The starting design is a helical minibinder of 70 residues, modelled against ribosomal protein S18-alanine N-acetyltransferase from Actinomycetota.

Target sequence: MRRRHLRQVLRIDHAVYPRPWSLGLYLGELATIEGRSYLVARRGTQVVGYAGLMVIAGDAHVTTVAVAPSHQHQGIGTRLLLVLVRDAVALGAERITLEVRASNREAQSLYGRFGFAPAGIRKGYYVDNREDAVIMWAIDVTGEEHAARLAGIEASLPRPSVLQGVRSA

Starting binder sequence: MKKEYLEIYKFFREEYADELAELAKTDEEKFWERHNELYKKFMEAGGDVEIMERIWIIFMNYVKSKVSLN

Folding the sequences together gives this model.
């Protein structure tokens, strides 16, 4: 993710989140290189999805994952997570956590494929409708079993992803 | 990541996570009282408020995982 992507990122953010991030919040994340990974998925010049995480002391937090409504259910979220989780491991993550709406069964199922398991509930976490969050953790992400899981997911995709130049920051 | 953030996170994880997890299982009212006390101490350590809030989320997710495992 680069500053030039932010107009399209913010448009998707406003379409999919009730409380989208500000421009300033995204600029702050992009300015902080150490322990961060922020990705875009593109189709041509069009940004169609994005994801990000932060790593601290071997624990990673997925801060955002979004796919444009017009491009959902095409494996873009799976491709974003593959790259994001591999980046987290390269940044020193041993465990990865996230929050997901209790009603979002599709996202929970996707995270389950990546080895995330339910680890608790935060009641009333989402301020828009006071929906509960399911807390999920993926543990032992540096292990061979997890690497084989990612390889199996990647092999199930109809075409390989084209990776461009953001993971070494 | 500034070393201070790593040190504060590790300290809270080592010193307080088991205590909070036990309270979450046994006494919800004391859990929230202790949670709020520790949150204030954590935020008083200084640093960027946005970064500190994110680290607190990770810490609480860690605490919740210990409740689920026991």
């Amino acid at each position: 993710m680069r500053r030039r992507h932010l107009r399209q990122v913010l448009r998707i953010d406003h379409a999919v989140y009730p409380r989208p991030w500000s421009l300033g919040l995204y600029l702050g994340e992009l300015a902080t290189i150490e322990g961060r990974s922020y990705l875009v998925a593109r189709r041509g010049t069009q940004v169609v999805g994005y994801a990000g995480l932060m790593v601290i002391a071997g624990d990673a937090h997925v801060t955002t994952v979004a796919v444009a409504p017009s491009h959902q259910h095409q494996g873009i979220g799976t491709r974003l997570l593959l790259v994001l989780v591999r980046d987290a491991v390269a940044l020193g993550a041993e465990r990865i956590t996230l929050e997901v709406r209790a009603s979002n069964r599709e996202a929970q199922s996707l995270y389950g494929r990546f080895g995330f398991a339910p680890a608790g509930i935060r009641k009333g976490y989402y301020v828009d409708n006071r929906e509960d969050a399911v807390i999920m953790w993926a543990i032992d992400v540096t292990g061979e079993e997890h690497a084989a899981r990612l390889a199996g997911i990647e092999a199930s995709l109809p075409r390989p992803s084209v990776l461009q130049g953001v993971r070494s920051a | 990541m500034k070393k201070e953030y790593l040190e504060i996170y590790k300290f809270f994880r080592e010193e307080y996570a088991d205590e909070l997890a036990e309270l979450a299982k046994t006494d919800e009212e004391k859990f929230w009282e202790r949670h709020n006390e520790l949150y204030k101490k954590f935020m008083e350590a200084g640093g960027d408020v946005e970064i500190m809030e994110r680290i607190w989320i990770i810490f609480m997710n860690y605490v919740k995982s210990k409740v689920s495992l026991n």

The binder rests mainly on the target's strands and an adjoining loop. Its Met1 and, in helix 1, Leu6, Tyr9, Lys10 and Arg13 gather around target Ile56, Ala57 and Asp59. Helix 3 runs from binder Arg54, paired with target Glu29, to binder Ser68, beside target Ala119. Midway along, binder Asn61 hydrogen-bonds to target Thr97, Glu99 and Arg122. All structures here are computed, and each replacement's effect is inferred from those predictions rather than measured.

The first design carries I58Y in helix 3. Due to this replacement, the predicted interaction is severely undermined. Binder Ile58 lies against target His61, whereas the tyrosine version cannot be placed reliably on the target. A large ring with a polar tip may fit poorly where a compact hydrocarbon sat. The starting design remains the running best.

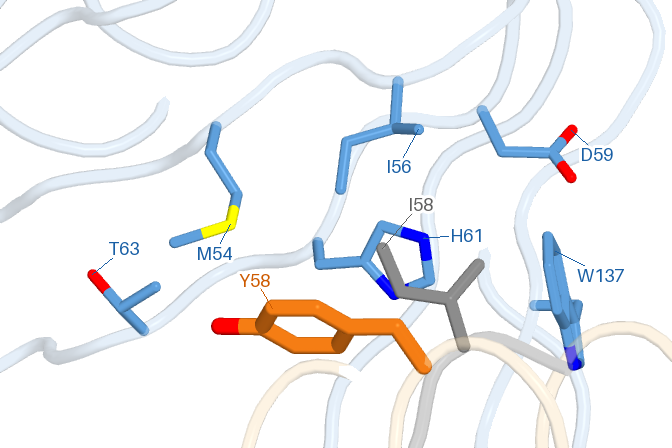
I58Y is shown near target Met54, Asp59 and His61, with the old side chain gray, the new one orange and target residues blue. The close-ups each come from a single predicted structure, whose polar contacts are dashed; a bond that most other predictions lack is treated as absent in the text.

Together, N61Y and S68A are predicted to make the binder hold the target far less well, and both are dropped. Tyrosine is unlikely to reproduce the hydrogen bonds of binder Asn61's small amide, and alanine lacks the hydroxyl that binder Ser68 offers to the backbone of target Ala119. No dependable arrangement emerges, and the two effects cannot be separated.

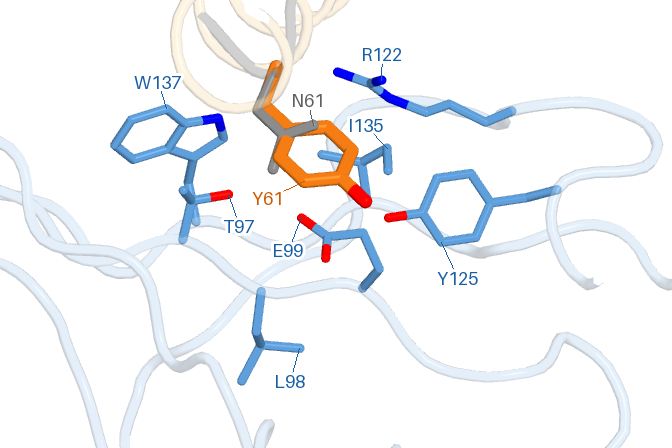
N61Y, laid onto the earlier design's pose, is shown among target Thr97, Glu99, Arg122 and Trp137.

Relative to the running best, I57T with M60Y makes the modelled interaction much stronger. Binder position 57 keeps its backbone hydrogen bond to target Arg122. Binder Met60 only grazes that arginine, but Tyr60 lies against both it and target Ile135, which binder Lys64 now meets too. An aromatic face suits a flat guanidinium group and a hydrophobic neighbour, which may explain the gain, although neither replacement is tested alone. Both are carried forward.

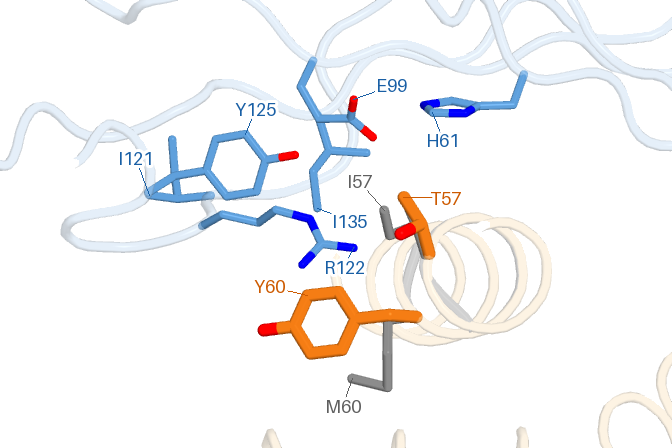
I57T and M60Y are shown with target His61, Arg122 and Ile135.

When K64A is introduced, the predicted complex is essentially no different. Alanine gives up most of binder Lys64's contact with target Ile135, and several contacts shift elsewhere. The lysine's packing therefore seems to contribute little. The running best is unchanged.

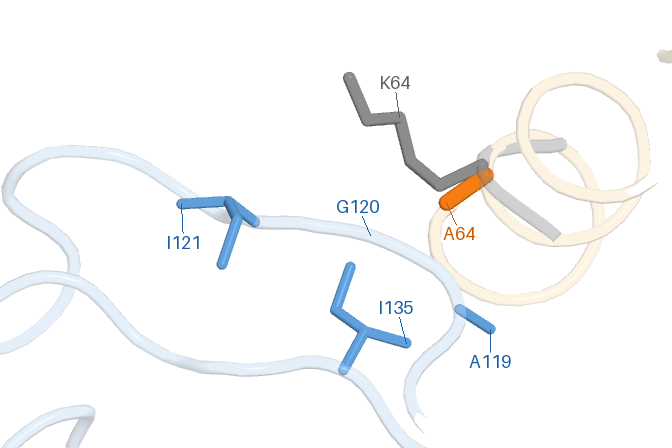
K64A is shown beside target Ala119 and Ile135.

Due to N61G and S65N, the computed interaction is greatly undermined. Binder Gly61 loses the asparagine's hydrogen bonds and scarcely reaches target Trp137, while binder Asn65 leaves that ring and merely brushes target Arg95. New contacts form earlier in helix 3, but helix 1 loses part of its hold on target Ala57 and Asp59. Glycine may also loosen the helix. Neither replacement is kept.

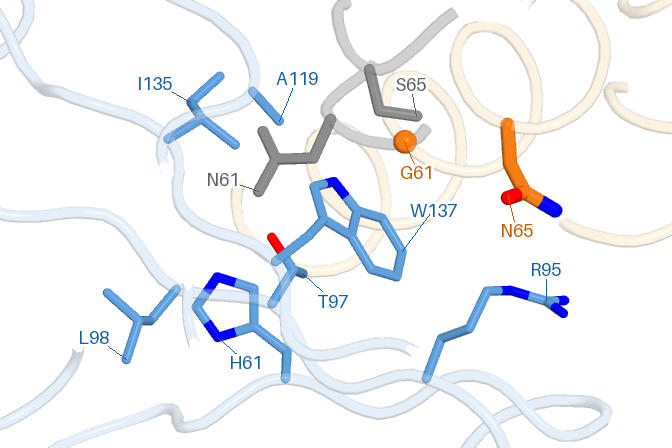
N61G and S65N are shown with target Arg95, Thr97 and Trp137.

On its own, N61S is expected to make the design bind the target worse. Serine preserves the hydrogen bond to target Arg122 and the backbone bond to target Trp137, but loses the bonds to target Thr97 and Glu99 and the contact with Ile135. It is probably too short to bridge the partners that an amide can reach, so binder Asn61 stays.

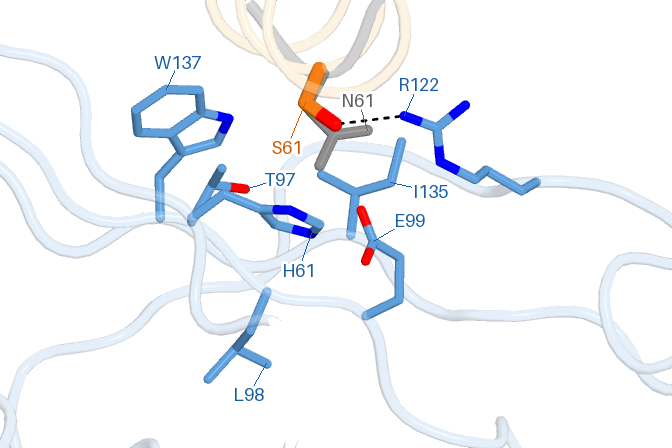
N61S is shown among target Thr97, Glu99, Arg122 and Trp137.

Relative to the running best, L6V in helix 1 makes the predicted interaction stronger. Binder Leu6 rests on target Ile56, whereas the shorter valine only skims it and neighbouring Ala57. Elsewhere, binder Thr57 comes against target His61. These contacts do not clearly explain the gain. Val6 is carried forward.

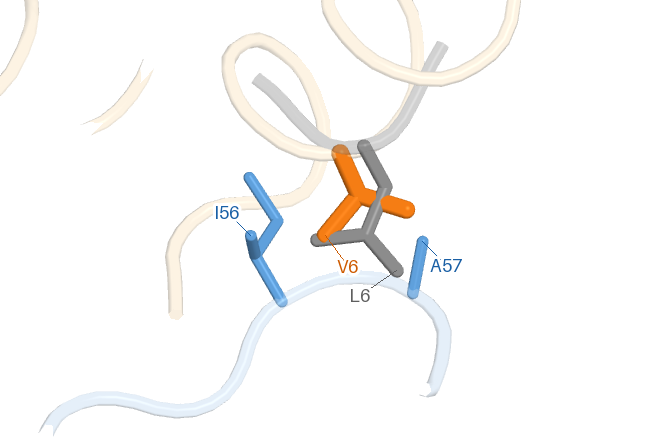
L6V is shown beside target Ile56 and Ala57.

When S65L is introduced, the modelled complex is tighter. Binder Ser65, late in helix 3, touches target Trp137. Leucine keeps that contact and extends to target Ile139, while binder Ser68 settles against target Ala119. A larger, helix-favoring hydrocarbon plausibly covers this nonpolar patch better than a small hydroxyl group does. This design becomes the running best.

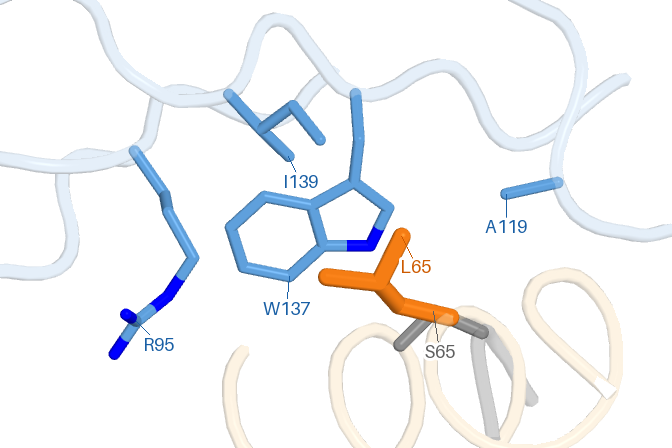
S65L is shown with target Trp137 and Ile139.

With R54K and K64A together, the predicted interaction is largely undisturbed. Binder Arg54 forms a salt bridge with target Glu29 but also sits near the like charge of target Arg36. Lysine loses the bridge and lies against target Arg36 and Met54, while binder Ala64 again makes only glancing contact. The bridge may be worth little amid such mixed charges. Neither replacement is adopted.

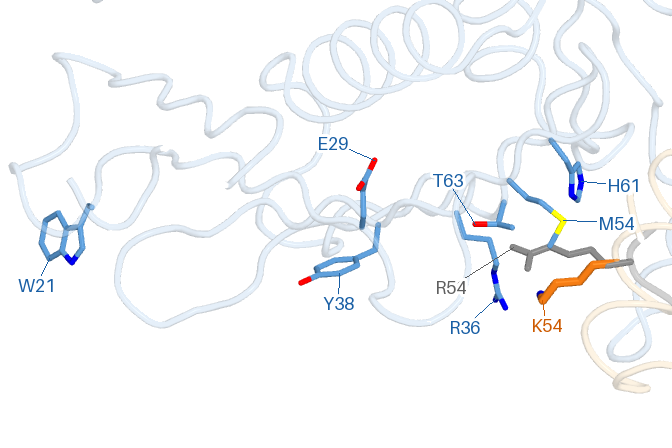
R54K is shown near target Glu29, Arg36 and Met54.

The design with V6E is predicted to bind the target about as well as the running best. Glutamate reaches target Ile56, presumably through its hydrocarbon stem, restoring the sort of contact that leucine made. Across all three side chains, touching this residue does not track the outcome. The binder keeps Val6.

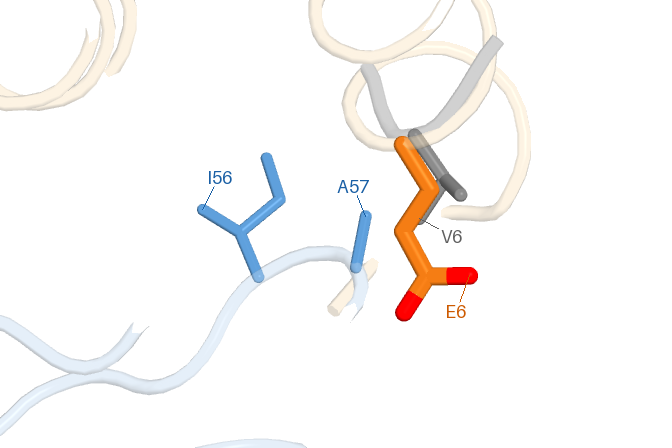
V6E is shown beside target Ile56 and Ala57.

Relative to the running best, M1S with R13F makes the computed interaction much weaker. Binder Met1 lies on target Met54 and Ile56 and bonds through its backbone to target Glu34, but serine finds no lasting partner. Phenylalanine cannot supply binder Arg13's salt bridge to target Asp59 or its hydrogen bond to the backbone of target Ala57. Losing those polar links is a plausible cause, though the paired change cannot establish it. Both replacements are discarded.

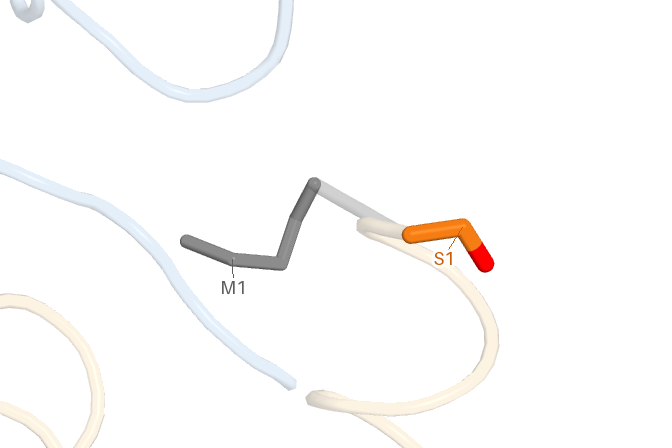
M1S is shown with the old binder laid onto the new pose and no target residue near enough to draw.

When K64A is introduced alone into the binder that now carries Val6 and Leu65, the predicted complex is again about the same. Contact with target Ile135 fades, this time with no shifts elsewhere, supporting the view that a long side chain is dispensable here. The running best retains Lys64.

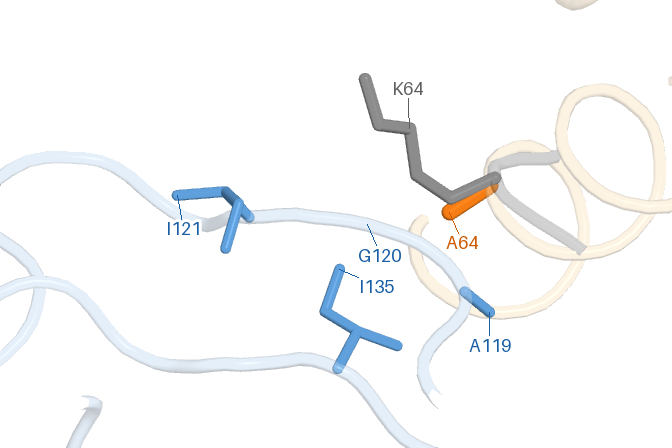
K64A is shown near target Ala119, Ile121 and Ile135.

With Y9F in helix 1, the modelled interaction is practically undisturbed. Removing the hydroxyl costs a hydrogen bond to target Asp59, but the ring still covers target Ile56, Ala57 and Asp59, and binder Tyr62 gains contact with target Arg95. The lost bond may bring little net benefit, as is common when water can serve the same groups. Binder Tyr9 stays.

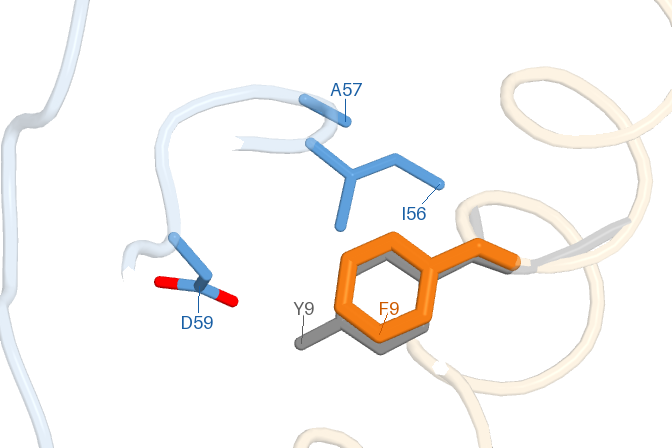
Y9F is shown against target Ile56, Ala57 and Asp59.

Tried on the current running best, I58Y is predicted to make it bind far worse, and is not kept. Where isoleucine touches just target His61, tyrosine also meets target Met54, Ile56, Asp59 and Ala60 and hydrogen-bonds to the Met54 backbone. Binder Met1 loses its bond to target Glu34. The richer contacts do not account for the result, but crowding is a possibility that fits both appearances of this replacement.

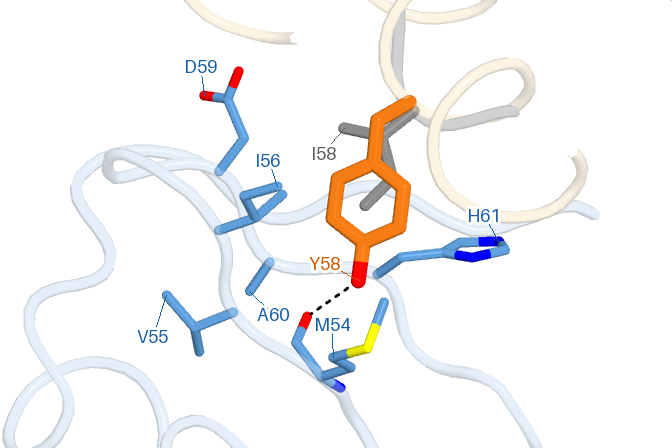
I58Y is shown among target Met54, Ile56, Asp59, Ala60 and His61.

Relative to the running best, N61R with S68Y makes the predicted interaction weaker. Binder Arg61 gains a salt bridge to target Glu99 and a hydrogen bond to target His61, but gives up the bonds to target Thr97 and Arg122. Binder Tyr68 rests on target Ala119, as serine did. Binder Thr57 also loses its bond to target Arg122, so the long arginine may disturb the local fit, although the tyrosine could share responsibility. Both are dropped.

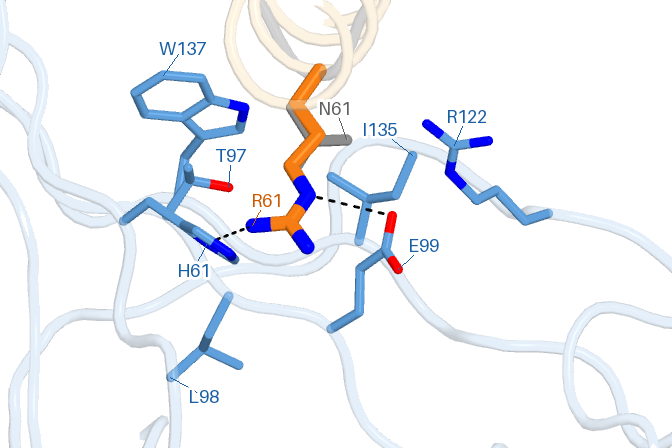
N61R is shown with target His61, Thr97, Glu99 and Arg122.

When R54E is introduced, the computed complex is much the same. The reversed charge swaps a salt bridge with target Glu29 for one with target Arg36, keeps contact with target Met54 and adds a hydrogen bond to target His61. This patch appears to offer a partner to either charge. The running best keeps Arg54.

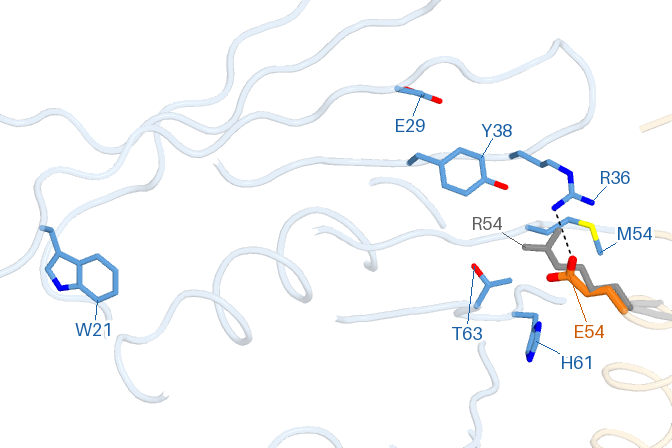
R54E is shown near target Glu29, Arg36, Met54 and His61.

With I51M in helix 3, the predicted interaction is essentially undisturbed. Binder Ile51 hardly reaches target Arg36, while the longer, flexible methionine settles on target Met54. Binder Thr57 and Asn61 lose their hydrogen bonds to target Arg122, so gains and losses may cancel. The replacement is not adopted.

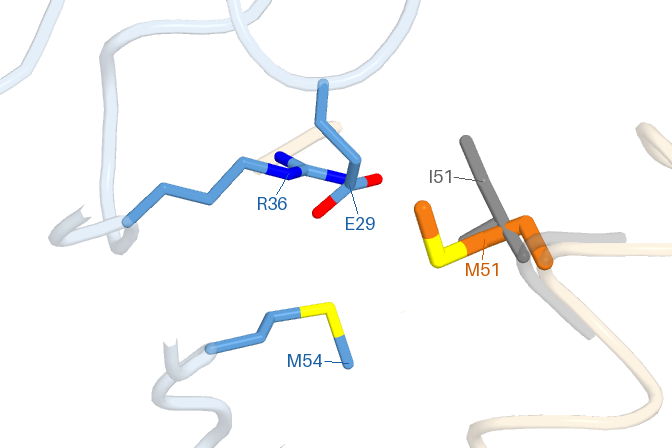
I51M is shown with target Glu29, Arg36 and Met54.

The design with M1H is expected to bind about as well as the running best, which stays as it is. Histidine has no stable target contact, but binder Lys2 now meets target Glu34 and binder Val6 meets target Ile56, perhaps standing in for the methionine. This tolerance hints that R13F drove the loss seen alongside M1S, though histidine and serine need not behave alike.

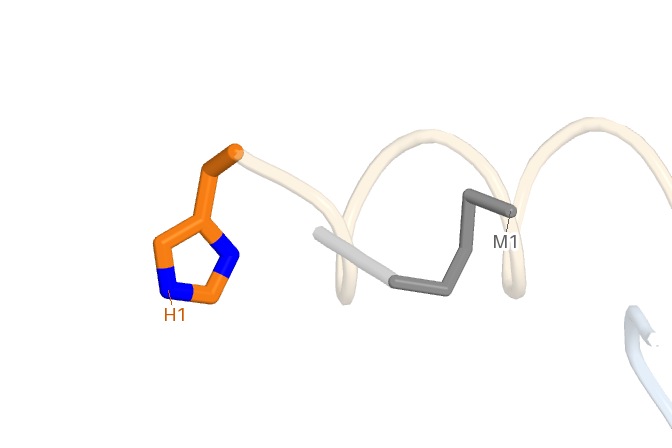
M1H is shown with the old binder laid onto the new pose and no target residue within drawing range.

The best design overall combines L6V, I57T, M60Y and S65L. It is predicted to bind far better than the starting design, and its interface is modelled with confidence.

Final binder sequence: MKKEYVEIYKFFREEYADELAELAKTDEEKFWERHNELYKKFMEAGGDVEIMERIWTIFYNYVKLKVSLN

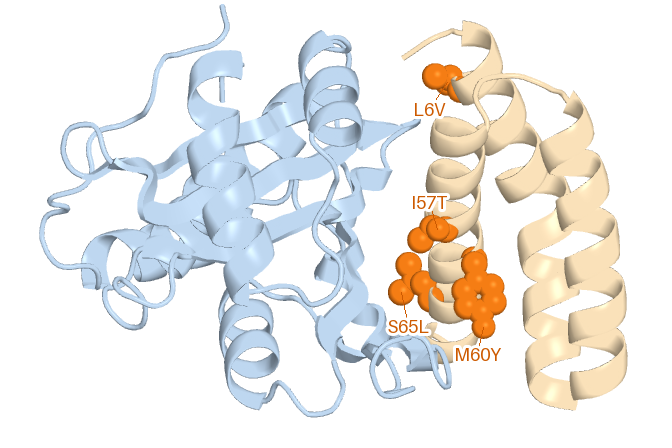
The whole final complex is shown with the target pale blue, the binder pale orange and the side chains from L6V, I57T, M60Y and S65L as orange spheres.

The predictions favor a binder whose helix 3 places a small amide among nonpolar and aromatic neighbours. Binder Asn61 links target Thr97, Glu99 and Arg122, and every design that replaces it fares worse. Around it, the preferred binder residues are a compact Ile58 against target His61, an aromatic Tyr60 over target Arg122 and Ile135 (tested only together with binder Thr57), and a hydrophobic Leu65 across target Trp137 and Ile139.

In helix 1, the predictions prefer valine to leucine at position 6, with glutamate about equal to valine, and accept either tyrosine or phenylalanine at position 9. They probably also favor keeping binder Arg13 opposite target Asp59. Binder position 54 accepts either charge, and Met51, Ala64 and His1 are each tolerated. The changes to avoid are tyrosine at position 58, shrinking or enlarging Asn61, and removing the binder's Met1 and Arg13 contacts together.